Student: What is the starting design, and how does it sit?

Tutor: It is a nanobody against a GIY-YIG nuclease family protein from a Deltaproteobacteria bacterium.

Target: MAQVILYQVINIDREEMFFGTTSVELEKEVERLSKLGANGPMKEWKKGDILQWRPLTEKIDENVAKTLHAEIQKKTPPNKFRVIQT

Starting nanobody: QVQLQESGGGLVEAGGSLRLSCLGSGLWSDLLIVGWFRQAPGKEREFVASIFVSAPYTNYADSVKGRFTISRDNAKNTVYLQMSSLKPEDTAVYYCAGDYITGRIVWGQGTQVTVSS

A model of the two together, with the target as the first chain:
């Protein structure tokens, strides 16, 4: 079974975040997402916004990660952060 | 803000067991992940185990896999660490940590675990 990490990207300036899974290094995944433009979760984010990203798991089975991703998408962040659906 | 308080530490002989508890106050559901870390004298704080608040997924450091079990009871705002087959190298102050969905971490005060040979 393929193994992935579950990760989080946070935009501090917009108070927005999204989650995703990836089998590649997280820094490369974030770079890829930044190049998707209108097709990606960063489409409304501006050059110069302050971003943070982090892994939430080690590499785990991708089906487990998919289930976990769906569960955490439902959480309401404190301080009115918005979760971008992915 | 959630406040965390550990309990259940103590002195135990090698091969023994202890159960640690981490009781939270405040909005427990604001936490994404709750975990245990430990710090031995002269060493950096290291990860032990974690569990998601809203899902049954757990992670363990390799050094404790098969010996420690993390569990939670959200109705009681509590996370547990069941420690078995304890070794002298498990001696440390054990800290509970709550990880908010925003990445902010809150820490408990710590509870001492001492494993004698």
């Amino acid at each position: 079974m393929a193994q992935v990490i579950l990760y989080q990207v946070i935009n501090i300036d917009r108070e927005e975040m999204f989650f995703g899974t990836t089998s590649v290094e997280l820094e490369k995944e974030v770079e890829r997402l930044s190049k998707l433009g209108a097709n990606g979760p960063m489409k409304e984010w501006k050059k110069g916004d302050i971003l943070q990203w982090r892994p939430l798991t080690e590499k785990i089975d991708e089906n487990v990660a998919k289930t976990l991703h769906a569960e955490i998408q439902k959480k309401t962040p404190p301080n009115k952060f918005r979760v971008i659906q992915t | 803000q959630v406040q965390l308080q550990e309990s259940g530490g103590g002195l135990v002989e090698a091969g023994g067991s202890l159960r640690l508890s981490c009781l939270g106050s405040g909005l427990w559901s604001d936490l994404l992940i709750v975990g245990w870390f430990r710090q031995a004298p002269g060493k950096e704080r290291e990860f032990v185990a974690s569990i998601f608040v809203s899902a049954p997924y757990t992670n363990y450091a390799d050094s404790v896999k098969g010996r420690f079990t993390i569990s939670r009871d959200n109705a009681k705002n509590t996370v547990y660490l069941q420690m078995s087959s304890l070794k002298p190298e498990d001696t440390a102050v054990y800290y509970c940590a709550g990880d908010y969905i925003t990445g902010r971490i809150v820490w408990g005060q710590g509870t001492q675990v001492t494993v004698s040979s």

Every structure and binding verdict here is computed, not measured. Numbering is sequential along each chain. The binder's F52 and Y57 rest against the target's helical L68, while its S29, L31 and S54 hydrogen-bond to target K75. In CDR3, D99 forms a salt bridge with target R54, and I101 lies against target M17 and F19. Each trial modifies the incumbent, the best design so far.

Student: How would you categorise I33T, F52S and Y57P together?

Tutor: Strongly affinity-reducing, by prediction, with no reliable pose. Removing both aromatic rings from target L68 may be responsible, though neither mutation is isolated.

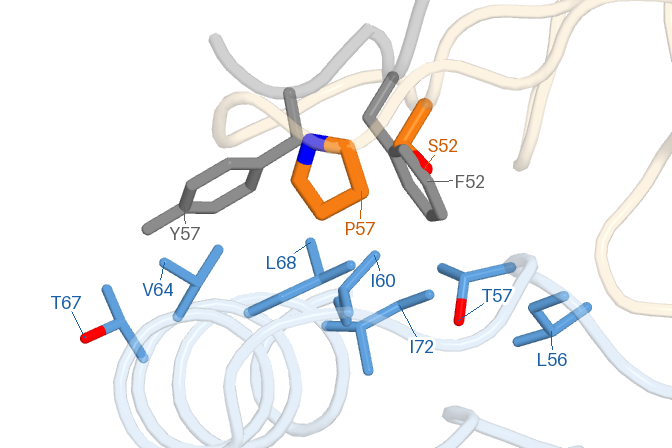
Y57P and F52S near target L68 and I72, with old side chains gray, new ones orange and target residues blue. Only one of the repeated predictions is pictured each time, with dashes for its possible hydrogen bonds; the text counts only contacts that most of the models share.

Student: V53M would impair recognition. True?

Tutor: Not true; predicted recognition stays steady. Neither valine nor methionine makes lasting target contact at this CDR2 position. The incumbent stays.

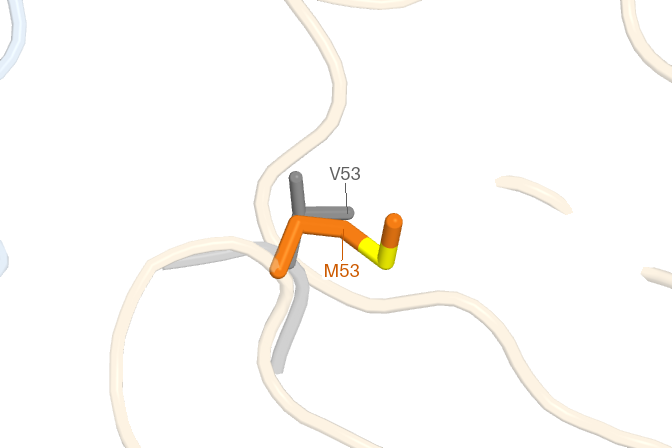
V53M, with no target residue close enough to draw.

Student: Should I33K, S54Y and Y100G be avoided?

Tutor: No, they boost predicted binding and enter the incumbent. The pose shifts. K33 hydrogen-bonds to the backbone of target L56, which isoleucine only grazed. Y54 trades serine's hydrogen bond for packing against target K75 and P77. G100 keeps the backbone bond to target R54, which needs no side chain.

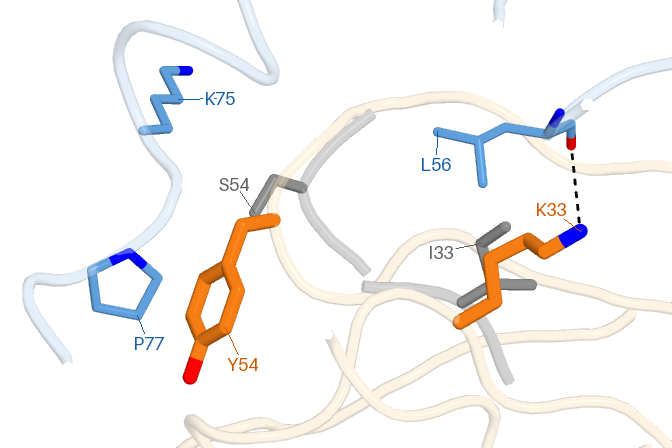
S54Y and I33K with target L56, K75 and P77.

Student: Suppose P56R and D99E were present. Would this be a poorer binder?

Tutor: No, a better one in the model, so both are kept. Proline merely packed against target E71; arginine adds a salt bridge and backbone hydrogen bond, despite the like charge of target K75 nearby. The longer E99 keeps the salt bridge to target R54 and also packs against it.

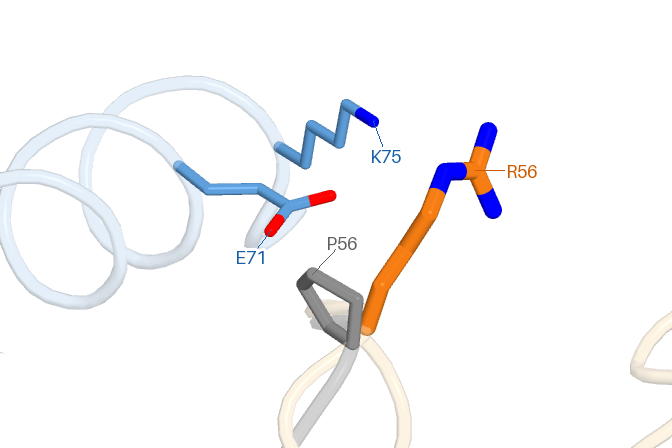
P56R with target E71 and K75.

Student: Do S29T and Y54A improve binding?

Tutor: No, predicted binding is far worse. T29 loses the backbone bond to target N79, and alanine gives up the ring's contact with target K75, T76 and P77.

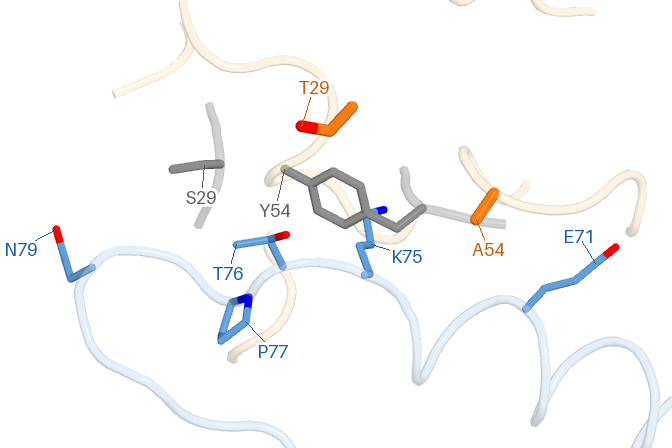
Y54A and S29T near target K75, P77 and N79.

Student: How would you categorise D30T, Y57Q and I101V?

Tutor: Strongly affinity-reducing, with no dependable pose predicted. D30 contributed little contact, but Y57 covered target I60, V64 and L68, and I101 met target M17 and F81. Losing hydrophobic surface at both sites is a plausible cause.

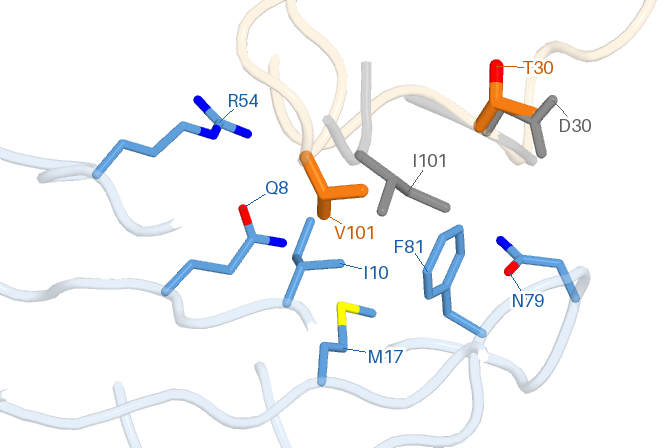
I101V and D30T, overlaid on the incumbent's pose, near target M17, N79 and F81.

Student: S29E with G100Y would impair recognition. True?

Tutor: True, predicted recognition is impaired. E29 loses the bond to target N79. The restored tyrosine makes the same backbone bond as glycine, while neighbouring I101 loses contact with target F81.

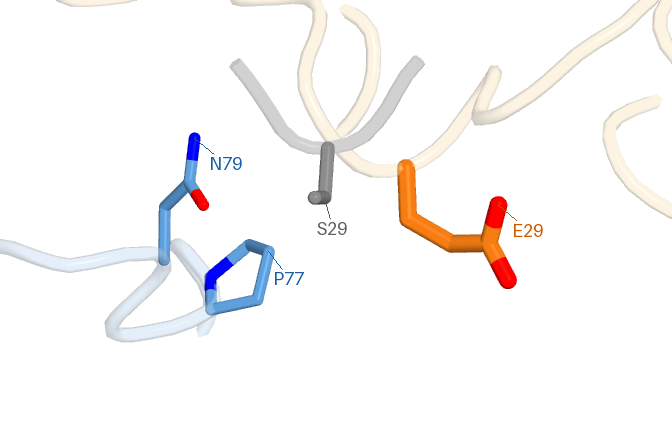
S29E with target P77 and N79.

Student: Should S29K, F52S and Y54W be avoided?

Tutor: As a set, yes: predicted binding drops sharply, leaving no trustworthy pose. Serine probably cannot replace F52 against target L6, L56, L68 and I72, but the residues contacting target N79 and P77 change too.

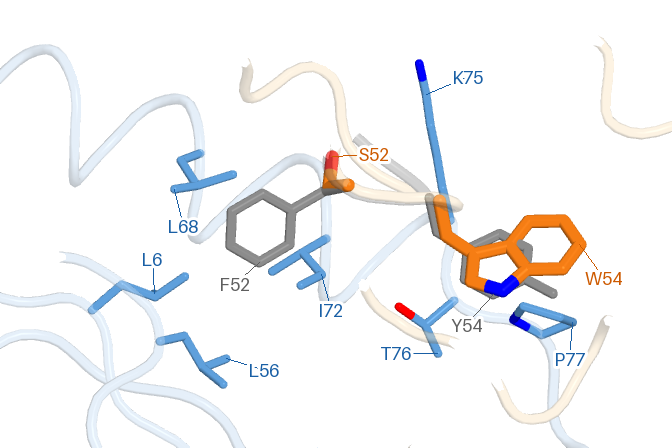
Y54W and F52S, overlaid on the incumbent's pose, near target L56, I72 and P77.

Student: Suppose it had F52H, E99N and T102I. A poorer binder?

Tutor: Yes, far poorer by prediction, and its placement is uncertain. Histidine brings polarity to a hydrophobic patch, and asparagine lacks the charge to pair with target R54. Either could matter; T102 made only glancing contacts.

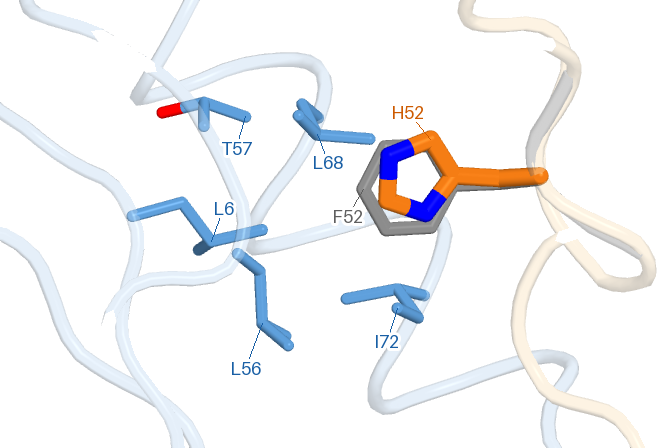
F52H, overlaid on the incumbent's pose, near target L56, L68 and I72.

Student: Does W28Y improve binding?

Tutor: Yes, predicted binding goes up, and Y28 is kept. Neither ring touches the target consistently. Elsewhere, Y57 gains a hydrogen bond to target E58 and I101 leaves target F81, so any effect seems indirect.

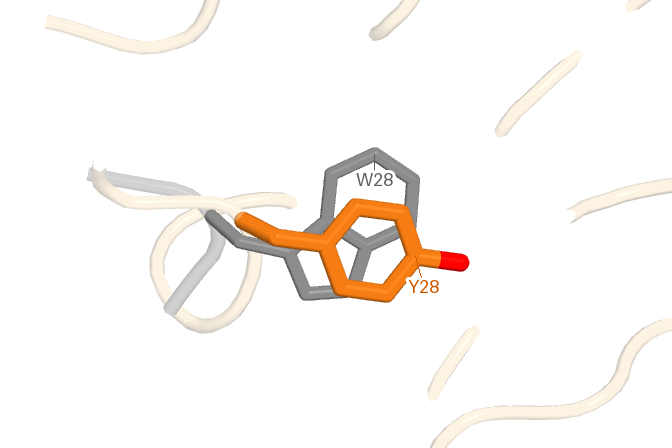
W28Y, with no target residue within drawing range.

Student: How would you categorise R56G, Y57M and G103A?

Tutor: Strongly affinity-reducing in the model, with no credible pose. Glycine cannot form a salt bridge to target E71, and methionine lacks the hydroxyl and ring that suited target E58 and L68. G103 only brushed target R54. The blame cannot be divided.

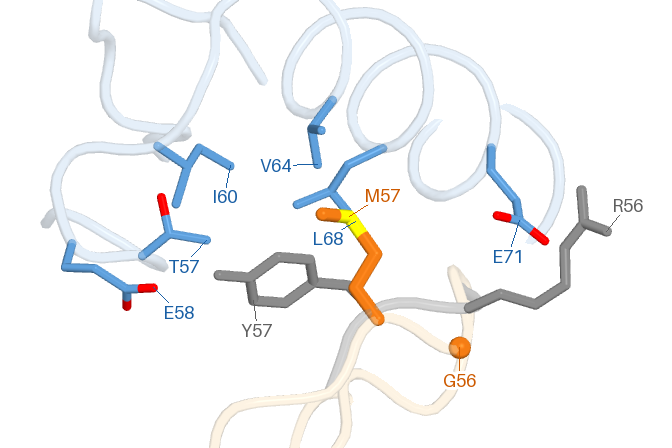
Y57M and R56G, overlaid on the incumbent's pose, near target E58, L68 and E71.

Student: F52L with V53M would impair recognition. True?

Tutor: Not true; predicted recognition improves, and both are carried forward. Leucine touches the hydrophobic patch more lightly than phenylalanine, while M53 makes no steady contact. However, A55 now reaches target L68, and Y57 packs against target T57 and bonds to the backbone of target E58. Perhaps the smaller residue lets CDR2 settle differently.

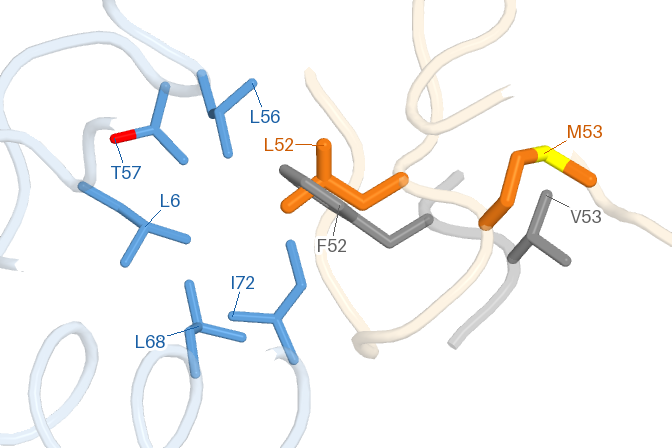
F52L and V53M, with target L6, L56, L68 and I72.

Student: Should L32A be avoided?

Tutor: Yes, predicted binding drops steeply. This CDR1 leucine only skims target Q8, F19 and T76, yet without it K33 loses its bond to target L56, and I101 its bond to target Q8. Its bulk may hold the loops in position.

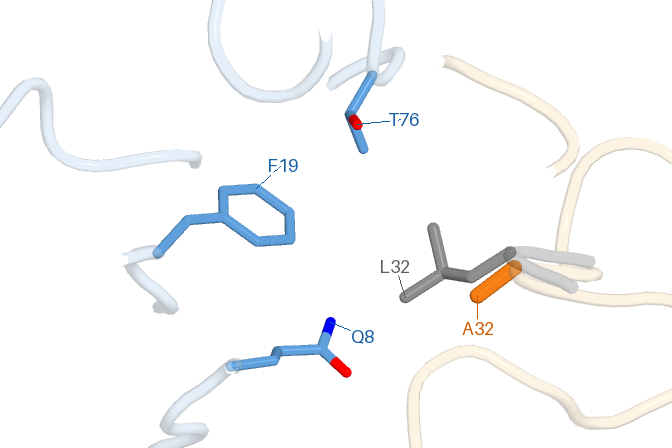
L32A with target Q8, F19 and T76.

Student: Suppose L52G and Y54F were present. A poorer binder?

Tutor: Yes, a much poorer one, with no firm pose predicted. Phenylalanine retains the ring that lay against target P77, whereas glycine removes the side chain facing target L56 and I72. I suspect the glycine, though it is not tested alone.

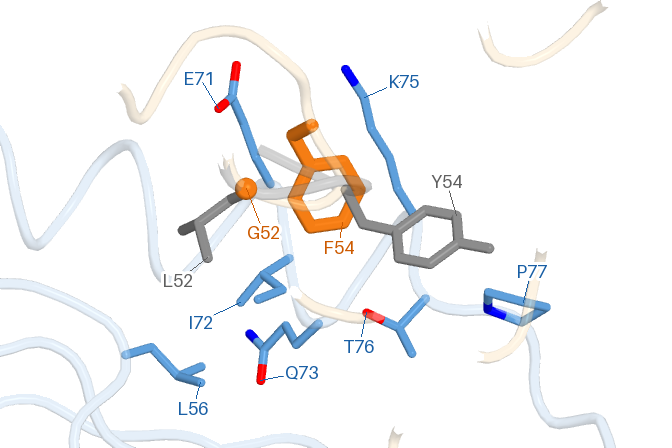
Y54F and L52G, overlaid on the incumbent's pose, near target L56, I72 and P77.

Student: Do L32R and A55G improve binding?

Tutor: No, predicted binding is far worse, and no pose is convincing. Arginine brings charge to a spot near target F19, and glycine removes the methyl against target L68.

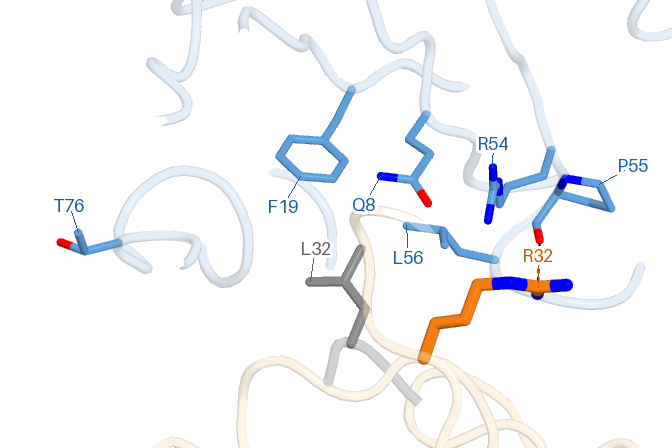
L32R near target Q8, F19 and R54.

Student: How would you categorise Y54F with R56I?

Tutor: Affinity-reducing, by prediction. F54 keeps tyrosine's packing partners. I56 keeps the backbone bond to target E71 but loses the salt bridge, and A55 slips off target L68.

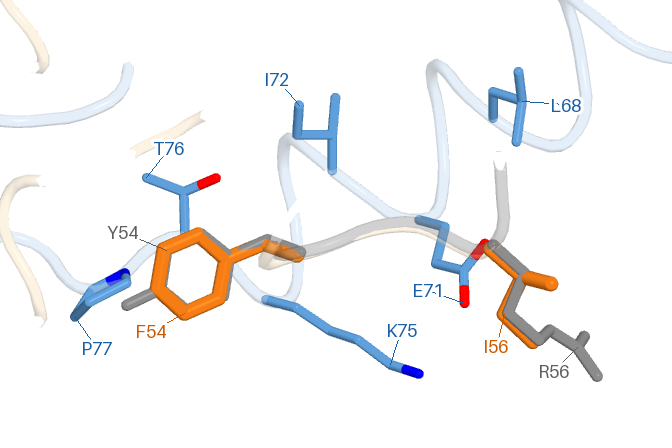
Y54F and R56I with target E71, K75 and P77.

Student: L52F with E99D would impair recognition. True?

Tutor: True, these reversions impair predicted recognition. F52 packs more extensively, but A55 leaves target L68 and Y57 loses its bond to the backbone of target E58. D99 keeps the salt bridge to target R54 without glutamate's packing.

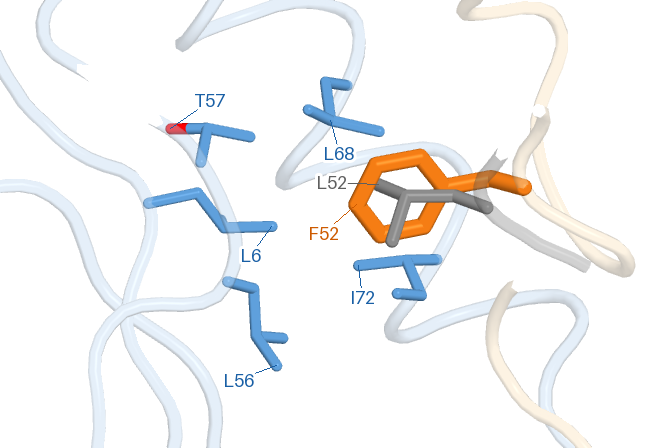
L52F with target L6, L56, L68 and I72.

Student: Should D30N and L32F be avoided?

Tutor: Together, yes: predicted binding falls heavily. F32 gains packing against target L56 and I72, but the hydrogen bonds from positions 29 and 30 to target N79 both disappear.

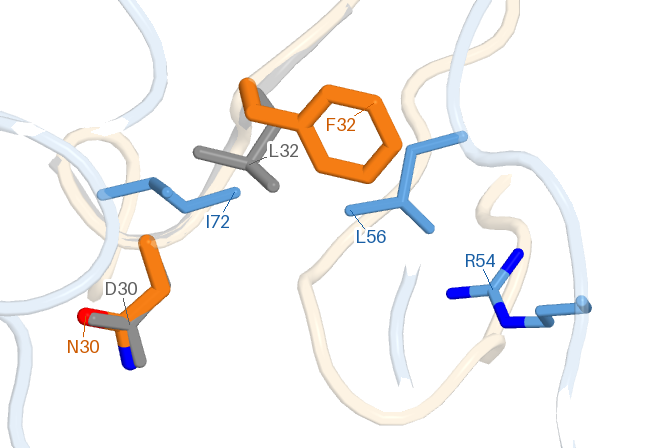
L32F and D30N, with the incumbent overlaid on the new pose, near target R54, L56 and I72.

Student: Suppose R56N were present. A poorer binder?

Tutor: No, about as good in the model, so the incumbent stays. Asparagine loses the salt bridge to target E71 but keeps the backbone bond, suggesting that the charge is dispensable.

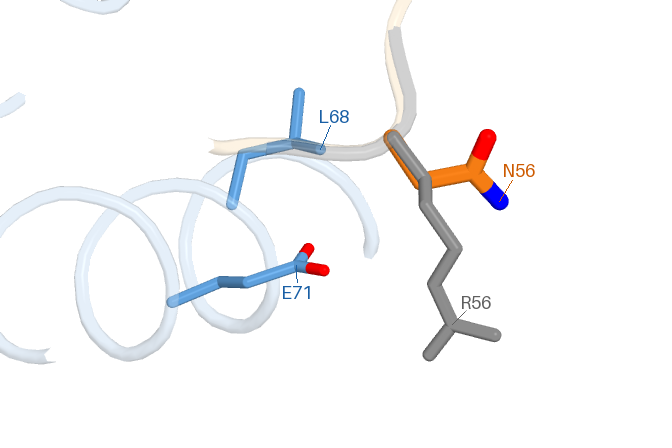
R56N with target L68 and E71.

Student: Which design is best overall?

Tutor: The one carrying W28Y, I33K, F52L, V53M, S54Y, P56R, D99E and Y100G. It has a confidently modelled interface and far better predicted binding than the start.

Final nanobody: QVQLQESGGGLVEAGGSLRLSCLGSGLYSDLLKVGWFRQAPGKEREFVASILMYARYTNYADSVKGRFTISRDNAKNTVYLQMSSLKPEDTAVYYCAGEGITGRIVWGQGTQVTVSS

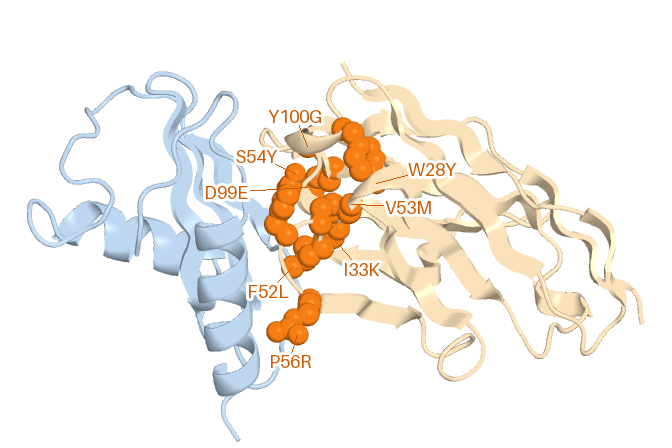
The final complex, with the target pale blue, the binder pale orange and mutated side chains as orange spheres.

Student: So what does this target want from a binder?

Tutor: The predictions favor a CDR2 with tyrosine at 54 against target K75 to P77, alanine at 55 and tyrosine at 57 against target L68, and a moderately sized hydrophobe at 52. Position 56 bonds to target E71 with either arginine or asparagine.

In CDR3, they favor glutamate at 99 for target R54 and isoleucine at 101 for target M17 and F81. In CDR1, they favor tyrosine at 28, leucine at 32, lysine at 33 for the backbone of target L56, and S29 and D30 for target N79.

They disfavor shrinking L32, despite its light contacts. They also weigh against tiny or polar residues at 52 and losing the rings at 54 or 57, although that evidence comes from combined mutations.